# A minibinder against a Glycomyces CdiI domain

The binder covers a surface made mostly of strands and loops on a CdiI C-terminal domain-containing protein from Glycomyces, mixing hydrophobic side chains with charged ones. The 67-residue starting design meets it mainly through its first helix and last strand. All structures and outcomes here are computed predictions, untested by experiment.

Target: MLTITASTLDAAANGYFTGCLRFPDGEVEYFRSSLGHWSVERYAASWRAQFAALRRGASVAVLFTGVEDPRSANFVTGWVVYRPGDGFLYLQERLFLDSQLPVGWELRDLGRTVGERTTVTEDGHAVAEWRVRLADIDPQRTVVVTGGVI

Starting binder, the first running best: MKLEEIIKEIEKFFKEKFGDVKVEVELVSEDDPNLYNVYIYDKDTGEVLAEGYLDMTNKPIIIQIRR

Folding the sequences together gives this model.
Amino acid sequence: MLTITASTLDAAANGYFTGCLRFPDGEVEYFRSSLGHWSVERYAASWRAQFAALRRGASVAVLFTGVEDPRSANFVTGWVVYRPGDGFLYLQERLFLDSQLPVGWELRDLGRTVGERTTVTEDGHAVAEWRVRLADIDPQRTVVVTGGVI
Amino acid sequence: MKLEEIIKEIEKFFKEKFGDVKVEVELVSEDDPNLYNVYIYDKDTGEVLAEGYLDMTNKPIIIQIRR
Repeated sequence: MLTITASTLDAAANGYFTGCLRFPDGEVEYFRSSLGHWSVERYAASWRAQFAALRRGASVAVLFTGVEDPRSANFVTGWVVYRPGDGFLYLQERLFLDSQLPVGWELRDLGRTVGERTTVTEDGHAVAEWRVRLADIDPQRTVVVTGGVI
Repeated sequence: MKLEEIIKEIEKFFKEKFGDVKVEVELVSEDDPNLYNVYIYDKDTGEVLAEGYLDMTNKPIIIQIRR
């Protein structure tokens, strides 16, 4: 099963939480998520909504891992999740840079702006990508918030 | 955003992942001033920690990561 986890262990002291994507094969990708704009609960709710959308048939979703106040921030970070309809999901980490990133509703729309899935860059190098089964997501179990070490 | 500002933002993101880093960019092709390869080095060891691809024509500007 795929999981995305937020650990609140250090969050109050740091102004960010440590999170991870845990893949079914046991690989883990760690990230840090700023709490200057979104709460832990808002990140988790966004993740649940994106997984629910994928299960309902959305072709793409974004698991946001870094969201700041759009008036002061130059980037947003997240995992783009492609569902091309072959029974798999394809995950790629992205940075989105724009000094005019829209407030609120346009973050919900970043999935429409990420473009089609590419697996090779212009210079011929493979894009870092993870593949999981659609059956590996469960909106009720895939998102975890914990006070413990991850 | 100017290229220098983009490099600073990339540096800030990867500093959170890896500690002190150096970010370098290079044109993919002489024919397109908007496409860059991005390299993230450990500042102390010079080891390549991550690579990326930057297309400045996108809105928002999108960085793909490769490892």

## The last strand and its tail

Would you expect substituting the binder's glutamine 64 to glutamate and arginine 66 to serine to destabilise the complex? Yes, it is likely destabilised. Gln64 hydrogen-bonds to target Thr118, while Arg66 engages target His125 and forms a salt bridge with Asp123. The mutant has no reliable placement, perhaps because it trades positive charge for negative near that aspartate.

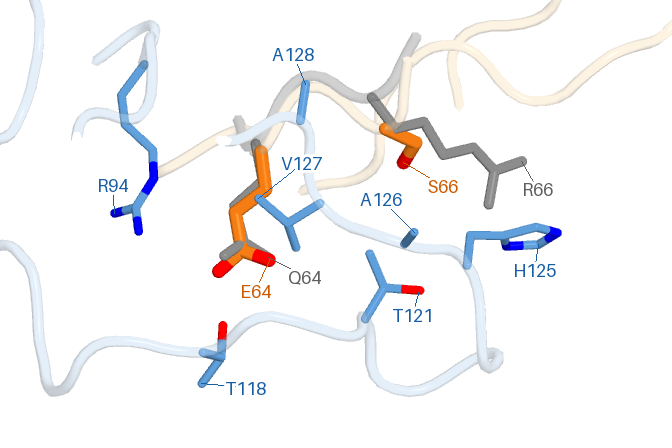
Glutamine 64 to glutamate and arginine 66 to serine near Thr118 and His125, with old side chains gray, new ones orange and target residues blue. The close-ups each come from a single predicted structure, whose polar contacts are dashed; the text follows the consensus of the predictions, so the two can differ.

Would arginine 67 to glutamate count as affinity-maturing? No, predicted affinity stays about flat. The terminal arginine only grazes target Ala128. Glutamate gains a backbone hydrogen bond with target Ala126, but binder Ile61 loses one with target Leu97, possibly cancelling the gain.

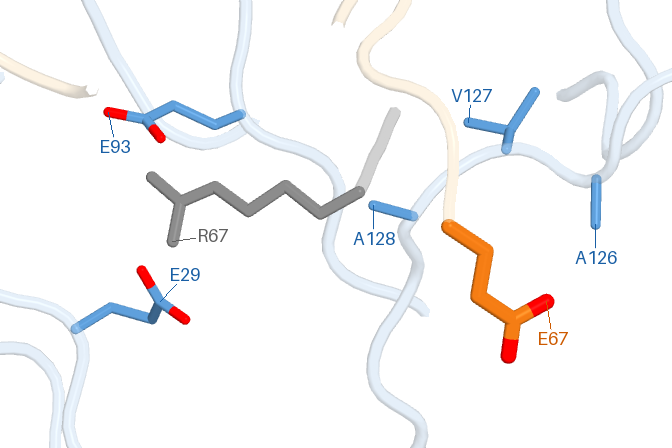
Arginine 67 to glutamate near target Ala126, Val127 and Ala128.

Would dropping the mutant with leucine 35 to phenylalanine and isoleucine 65 to aspartate mean missing a better binder? No, predicted binding declines sharply, with no dependable pose. Leu35 has no steady target contact, whereas Ile65 pairs its backbone with target Ala128. Aspartate favors strands poorly, making it the likelier, though unproven, cause.

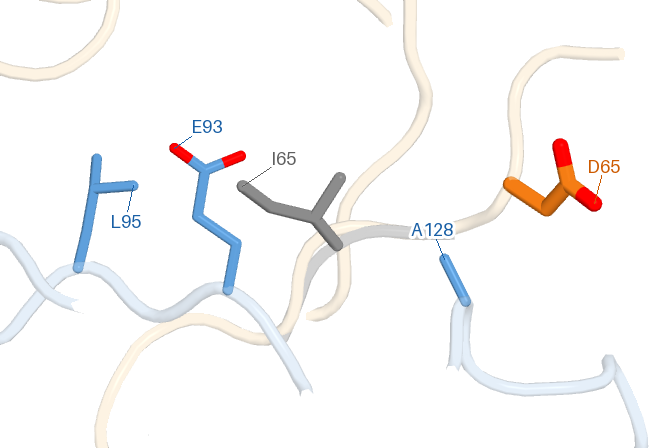
Isoleucine 65 to aspartate, laid onto the earlier pose, near target Glu93, Leu95 and Ala128.

## The helix face

Does the mutant with glutamate 9 to lysine and phenylalanine 13 to lysine bind less well than the running best? No, it is predicted to bind about as well. Lys9 keeps contact with target Phe75 and adds a hydrogen bond to Asn74. Lys13 lies against target Thr77 and Leu95, its hydrocarbon stem apparently replacing the ring, and binder Phe14 now reaches Leu95 too.

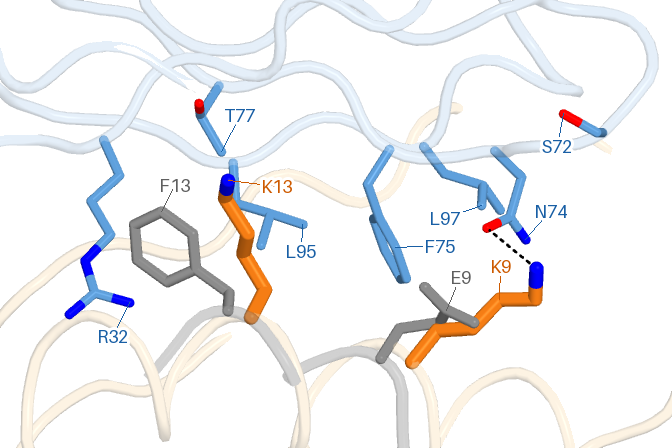
Glutamate 9 and phenylalanine 13, each to lysine, near target Asn74, Phe75, Thr77 and Leu95.

How does predicted affinity respond to glutamate 9 to aspartate? It holds roughly steady. The shorter acid still touches target Phe75 and gains a hydrogen bond to Asn74, while binder Ile61 loses its backbone bond to target Leu97. Either charge seems acceptable here.

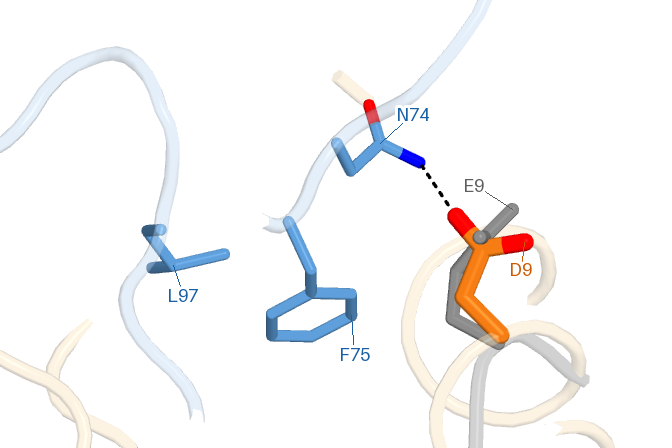
Glutamate 9 to aspartate near target Asn74, Phe75 and Leu97.

## Along the strand

Does arginine 67 to tyrosine gain or lose affinity against the running best? It loses a great deal of predicted affinity, and its placement becomes uncertain. Arg67's faint contact with target Ala128 does not explain this, though a bulky ring may fit worse than flexible arginine or glutamate.

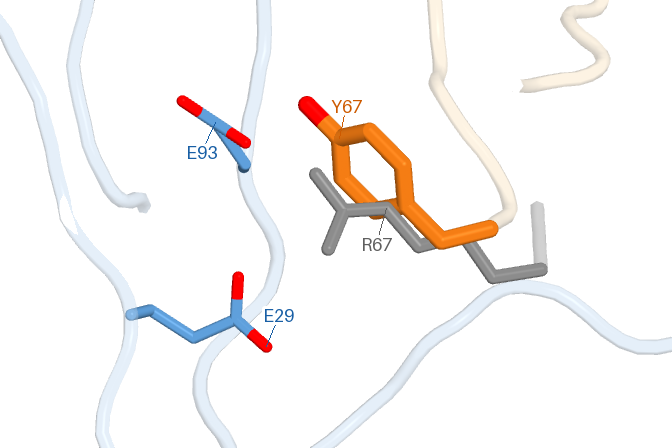
Arginine 67 to tyrosine, laid onto the earlier pose, near target Glu29 and Glu93.

Should isoleucine 65 to leucine with arginine 66 to serine destabilise the complex? Yes, the prediction is a less stable complex without a trustworthy pose. Serine cannot reproduce arginine's salt bridge to target Asp123, and leucine may weaken the strand pairing at Ala128.

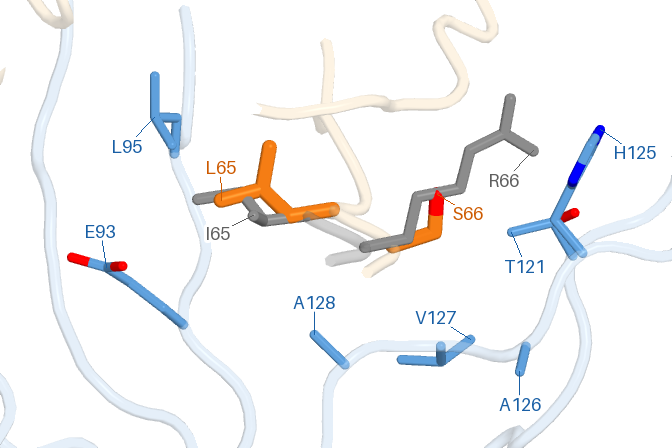
Isoleucine 65 to leucine and arginine 66 to serine near target His125, Val127 and Ala128.

Would glutamine 64 to glycine with arginine 67 to tyrosine mature affinity? No, predicted affinity erodes severely, and no convincing pose emerges. Glycine removes the side chain that bonds to target Thr118, but Tyr67 alone already causes a large decline, so glycine's share is unknown.

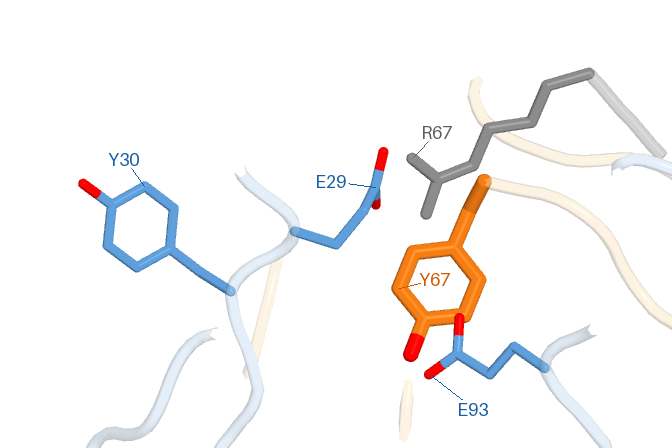
Arginine 67 to tyrosine, laid onto the earlier pose, near target Glu29, Tyr30 and Glu93.

Would skipping phenylalanine 13 to leucine with isoleucine 61 to lysine mean overlooking a better binder? No, modelled binding falls steeply and the docking is unresolved. Phe13 covers target Thr77 and Leu95, and Ile61 rests against Leu97. Since position 13 has tolerated lysine, a charge at 61 is the stronger suspect.

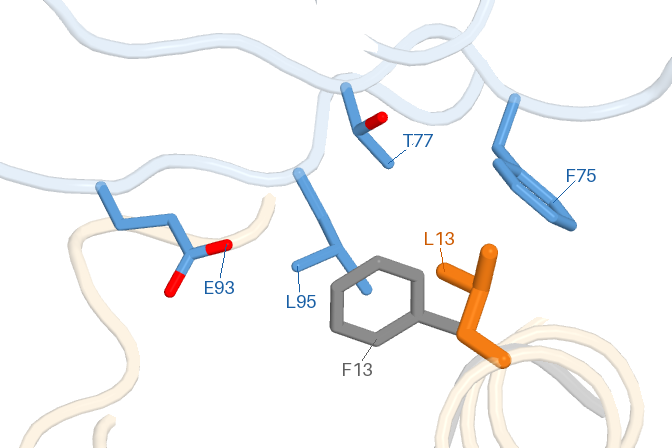
Phenylalanine 13 to leucine, laid onto the earlier pose, near target Phe75, Thr77 and Leu95.

## The loop and the flanks

Does the proline 60 to glycine mutant bind less well than the running best? No, it is predicted to bind better, and becomes the running best. Loop residue Pro60 leans on target Asp98 and Thr113, whereas glycine merely brushes Leu97 and Gln100. Added flexibility may let its neighbours settle: Lys59 hydrogen-bonds to target Ser99, and Ile61 reaches target Leu95 while giving up its backbone bond to Leu97.

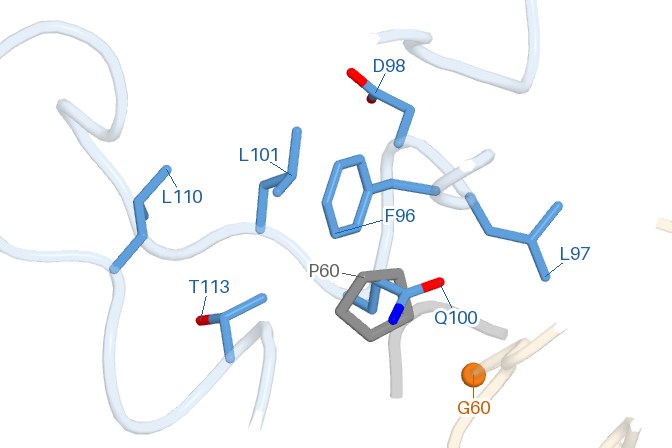
Proline 60 to glycine near target Leu97, Asp98, Gln100 and Thr113.

What does tyrosine 39 to aspartate do to predicted affinity? It falls. Tyr39, in the second strand, skims target Asp123, and aspartate brings a like charge close by, probably causing repulsion. Binder Glu16 also stops packing against target Arg32.

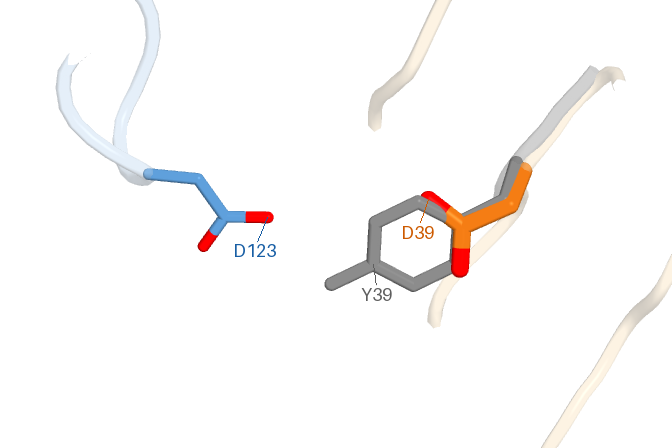
Tyrosine 39 to aspartate near target Asp123.

Is affinity gained or lost with glutamate 9 to leucine and glutamate 16 to glycine? Predicted affinity is lost. Leu9 retains contact with target Phe75, but Gly16 forfeits the salt bridge to target Arg32. That may matter in this pose, although neither substitution is tested alone.

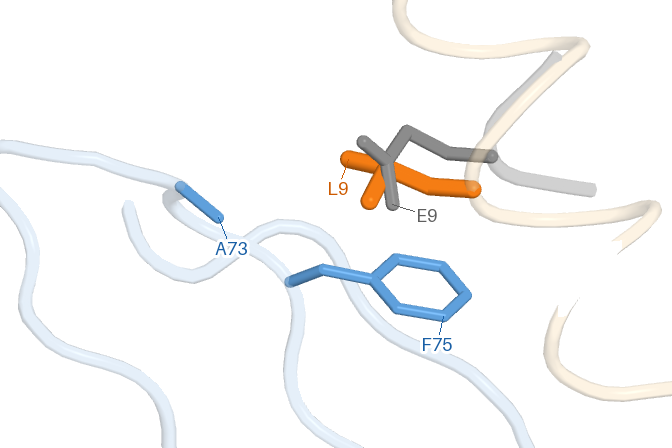
Glutamate 9 to leucine near target Ala73 and Phe75.

## Where strand and helix meet the target

Would you expect isoleucine 65 to leucine, alone, to destabilise the complex? Yes, it is likely much less stable, with no well-defined pose. Ile65 both packs against target Ala128 and bonds to its backbone. The two side chains are isomers, so shape or isoleucine's greater strand preference probably matters.

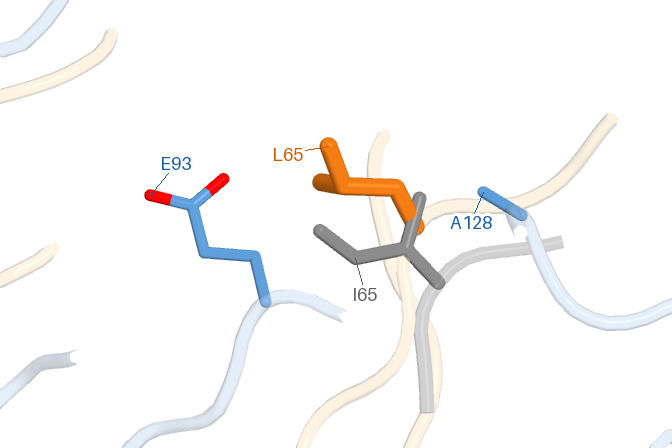
Isoleucine 65 to leucine near target Glu93 and Ala128.

Is isoleucine 63 to leucine an affinity-maturing substitution? No, it erodes predicted affinity. Light contact with target Glu93 and Arg94 shifts to Arg94 and Leu95, and binder Ile61 loses its packing against Leu95. The altered branching may disturb the strand.

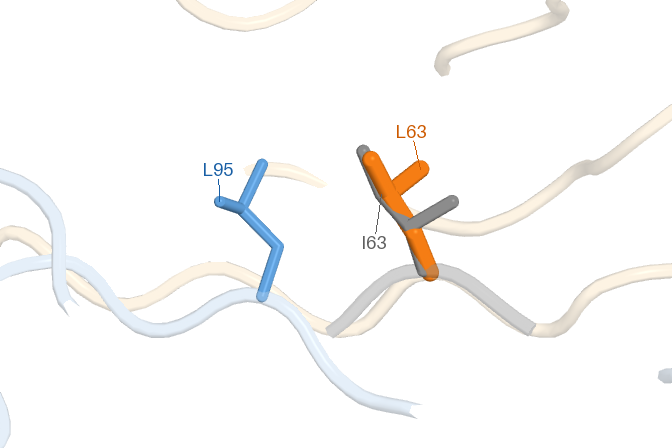
Isoleucine 63 to leucine near target Leu95.

Would leaving out lysine 12 to tyrosine with isoleucine 61 to methionine mean missing a better binder? Yes, predicted binding improves, and both substitutions join the running best. Position 12 has no steady target contact before or after. Met61 keeps isoleucine's contacts with target Leu95, Phe96 and Leu97 and extends to Phe75, though a backbone bond to Gln100 goes. Binder Glu9 also gains a hydrogen bond to target Asn74. Methionine's reach plausibly helps, but its effect is not isolated.

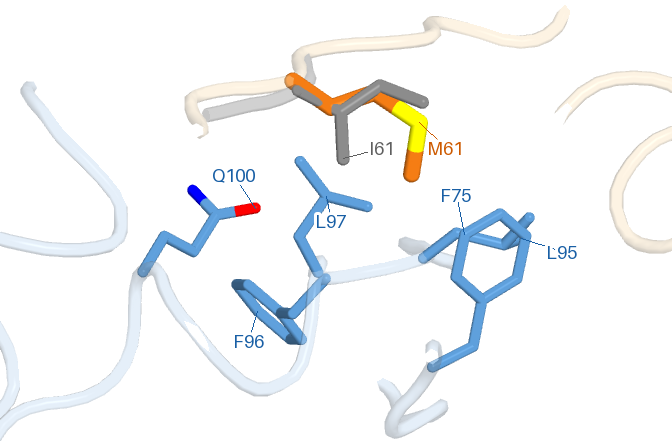
Isoleucine 61 to methionine near target Phe75, Leu95, Phe96 and Leu97.

Does the isoleucine 6 to tryptophan mutant bind less well than the running best? Yes, less well in the prediction. Helix residue Ile6 sits against target Phe75, and tryptophan spreads onto Asn74 and Leu97 too. The added contacts do not explain the decline, though the ring may crowd the site.

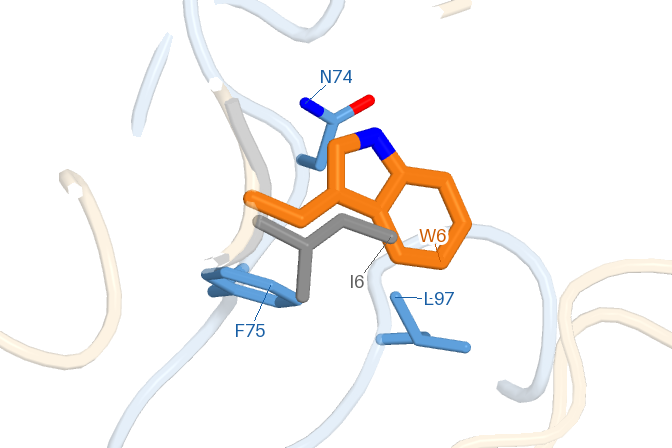
Isoleucine 6 to tryptophan near target Asn74, Phe75 and Leu97.

How does predicted affinity change with glutamate 51 to proline and isoleucine 65 to leucine? It plunges, leaving the pose in doubt. Glu51, in the third strand, hydrogen-bonds to target Thr121 and the Asp123 backbone. Proline lacks that side chain and disrupts strands, but Leu65, opposite target Ala128, could suffice to explain the result.

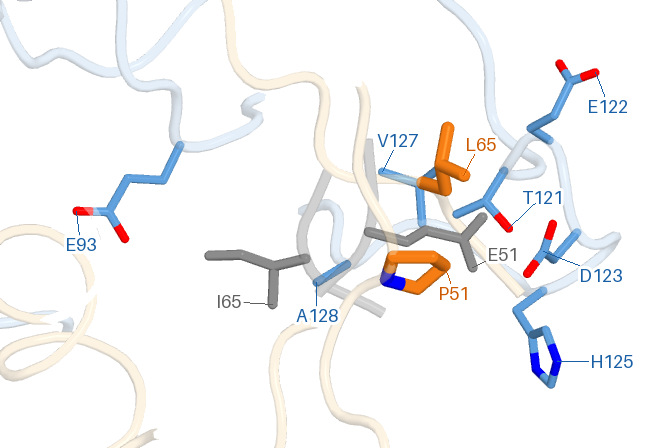
Glutamate 51 to proline and isoleucine 65 to leucine, laid onto the earlier pose, near target Thr121, Asp123 and Ala128.

Does glutamate 16 to glycine with isoleucine 65 to tyrosine gain or lose affinity? It gains predicted affinity and becomes the running best. Gly16 gives up the salt bridge to target Arg32, and Tyr65 only grazes target Ala128. The pose shifts, and binder Glu9 gains contact with target Ala73 and a hydrogen bond to the Phe75 backbone. The benefit seems to come from this rearrangement, and neither substitution can be credited alone.

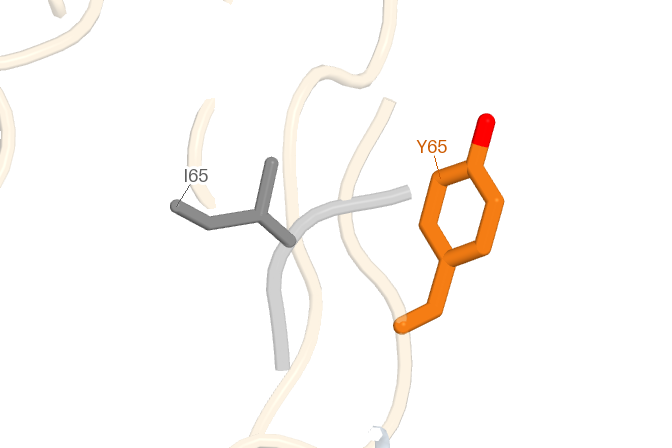
Isoleucine 65 to tyrosine, with the old binder laid onto the new pose and no target residue close enough to draw.

## What the target wants

This last mutant is the overall best, predicted to bind far better than the start, with a confidently modelled interface. It carries Tyr12, Gly16, Gly60, Met61 and Tyr65.

Final binder: MKLEEIIKEIEYFFKGKFGDVKVEVELVSEDDPNLYNVYIYDKDTGEVLAEGYLDMTNKGMIIQYRR

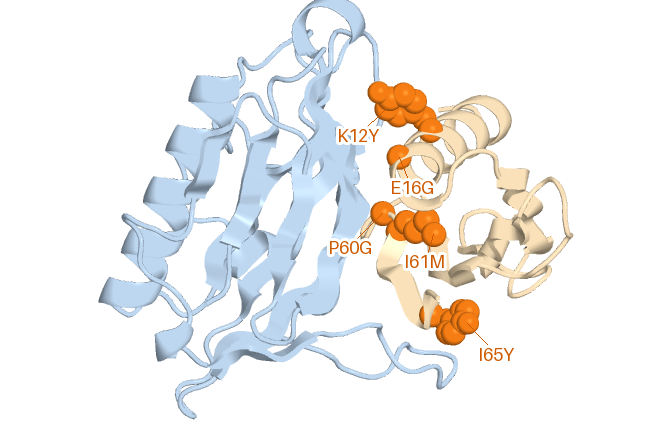
The final complex, with the target pale blue, the binder pale orange and side chains that differ from the start as orange spheres.

The predictions favor hydrophobic helix residues against the target's hydrophobic patch: binder Ile6 and Ile10 on Phe75, and Phe13 on Thr77 and Leu95, although lysine at 13 is tolerated in an earlier design. A polar residue at 9 suits target Asn74.

They also favor flexible glycine at 60, leading into a hydrophobic strand. Binder Met61 pairs its backbone with target Leu95, and Ile63 takes over the pairing with Ala128, suggesting that the strand has slid by two residues. Around this core, binder Gln64 hydrogen-bonds to target Thr121, while Lys17, Lys59 and Arg66 form salt bridges with target Glu93, Glu122 and Glu29, respectively.

In the poses where they are tried, the predictions disfavor aspartate at 39, tryptophan at 6, tyrosine at 67 and leucine at 63 or 65. Lysine at 61, aspartate at 65 and serine at 66 also look risky, though each is tested only alongside another substitution.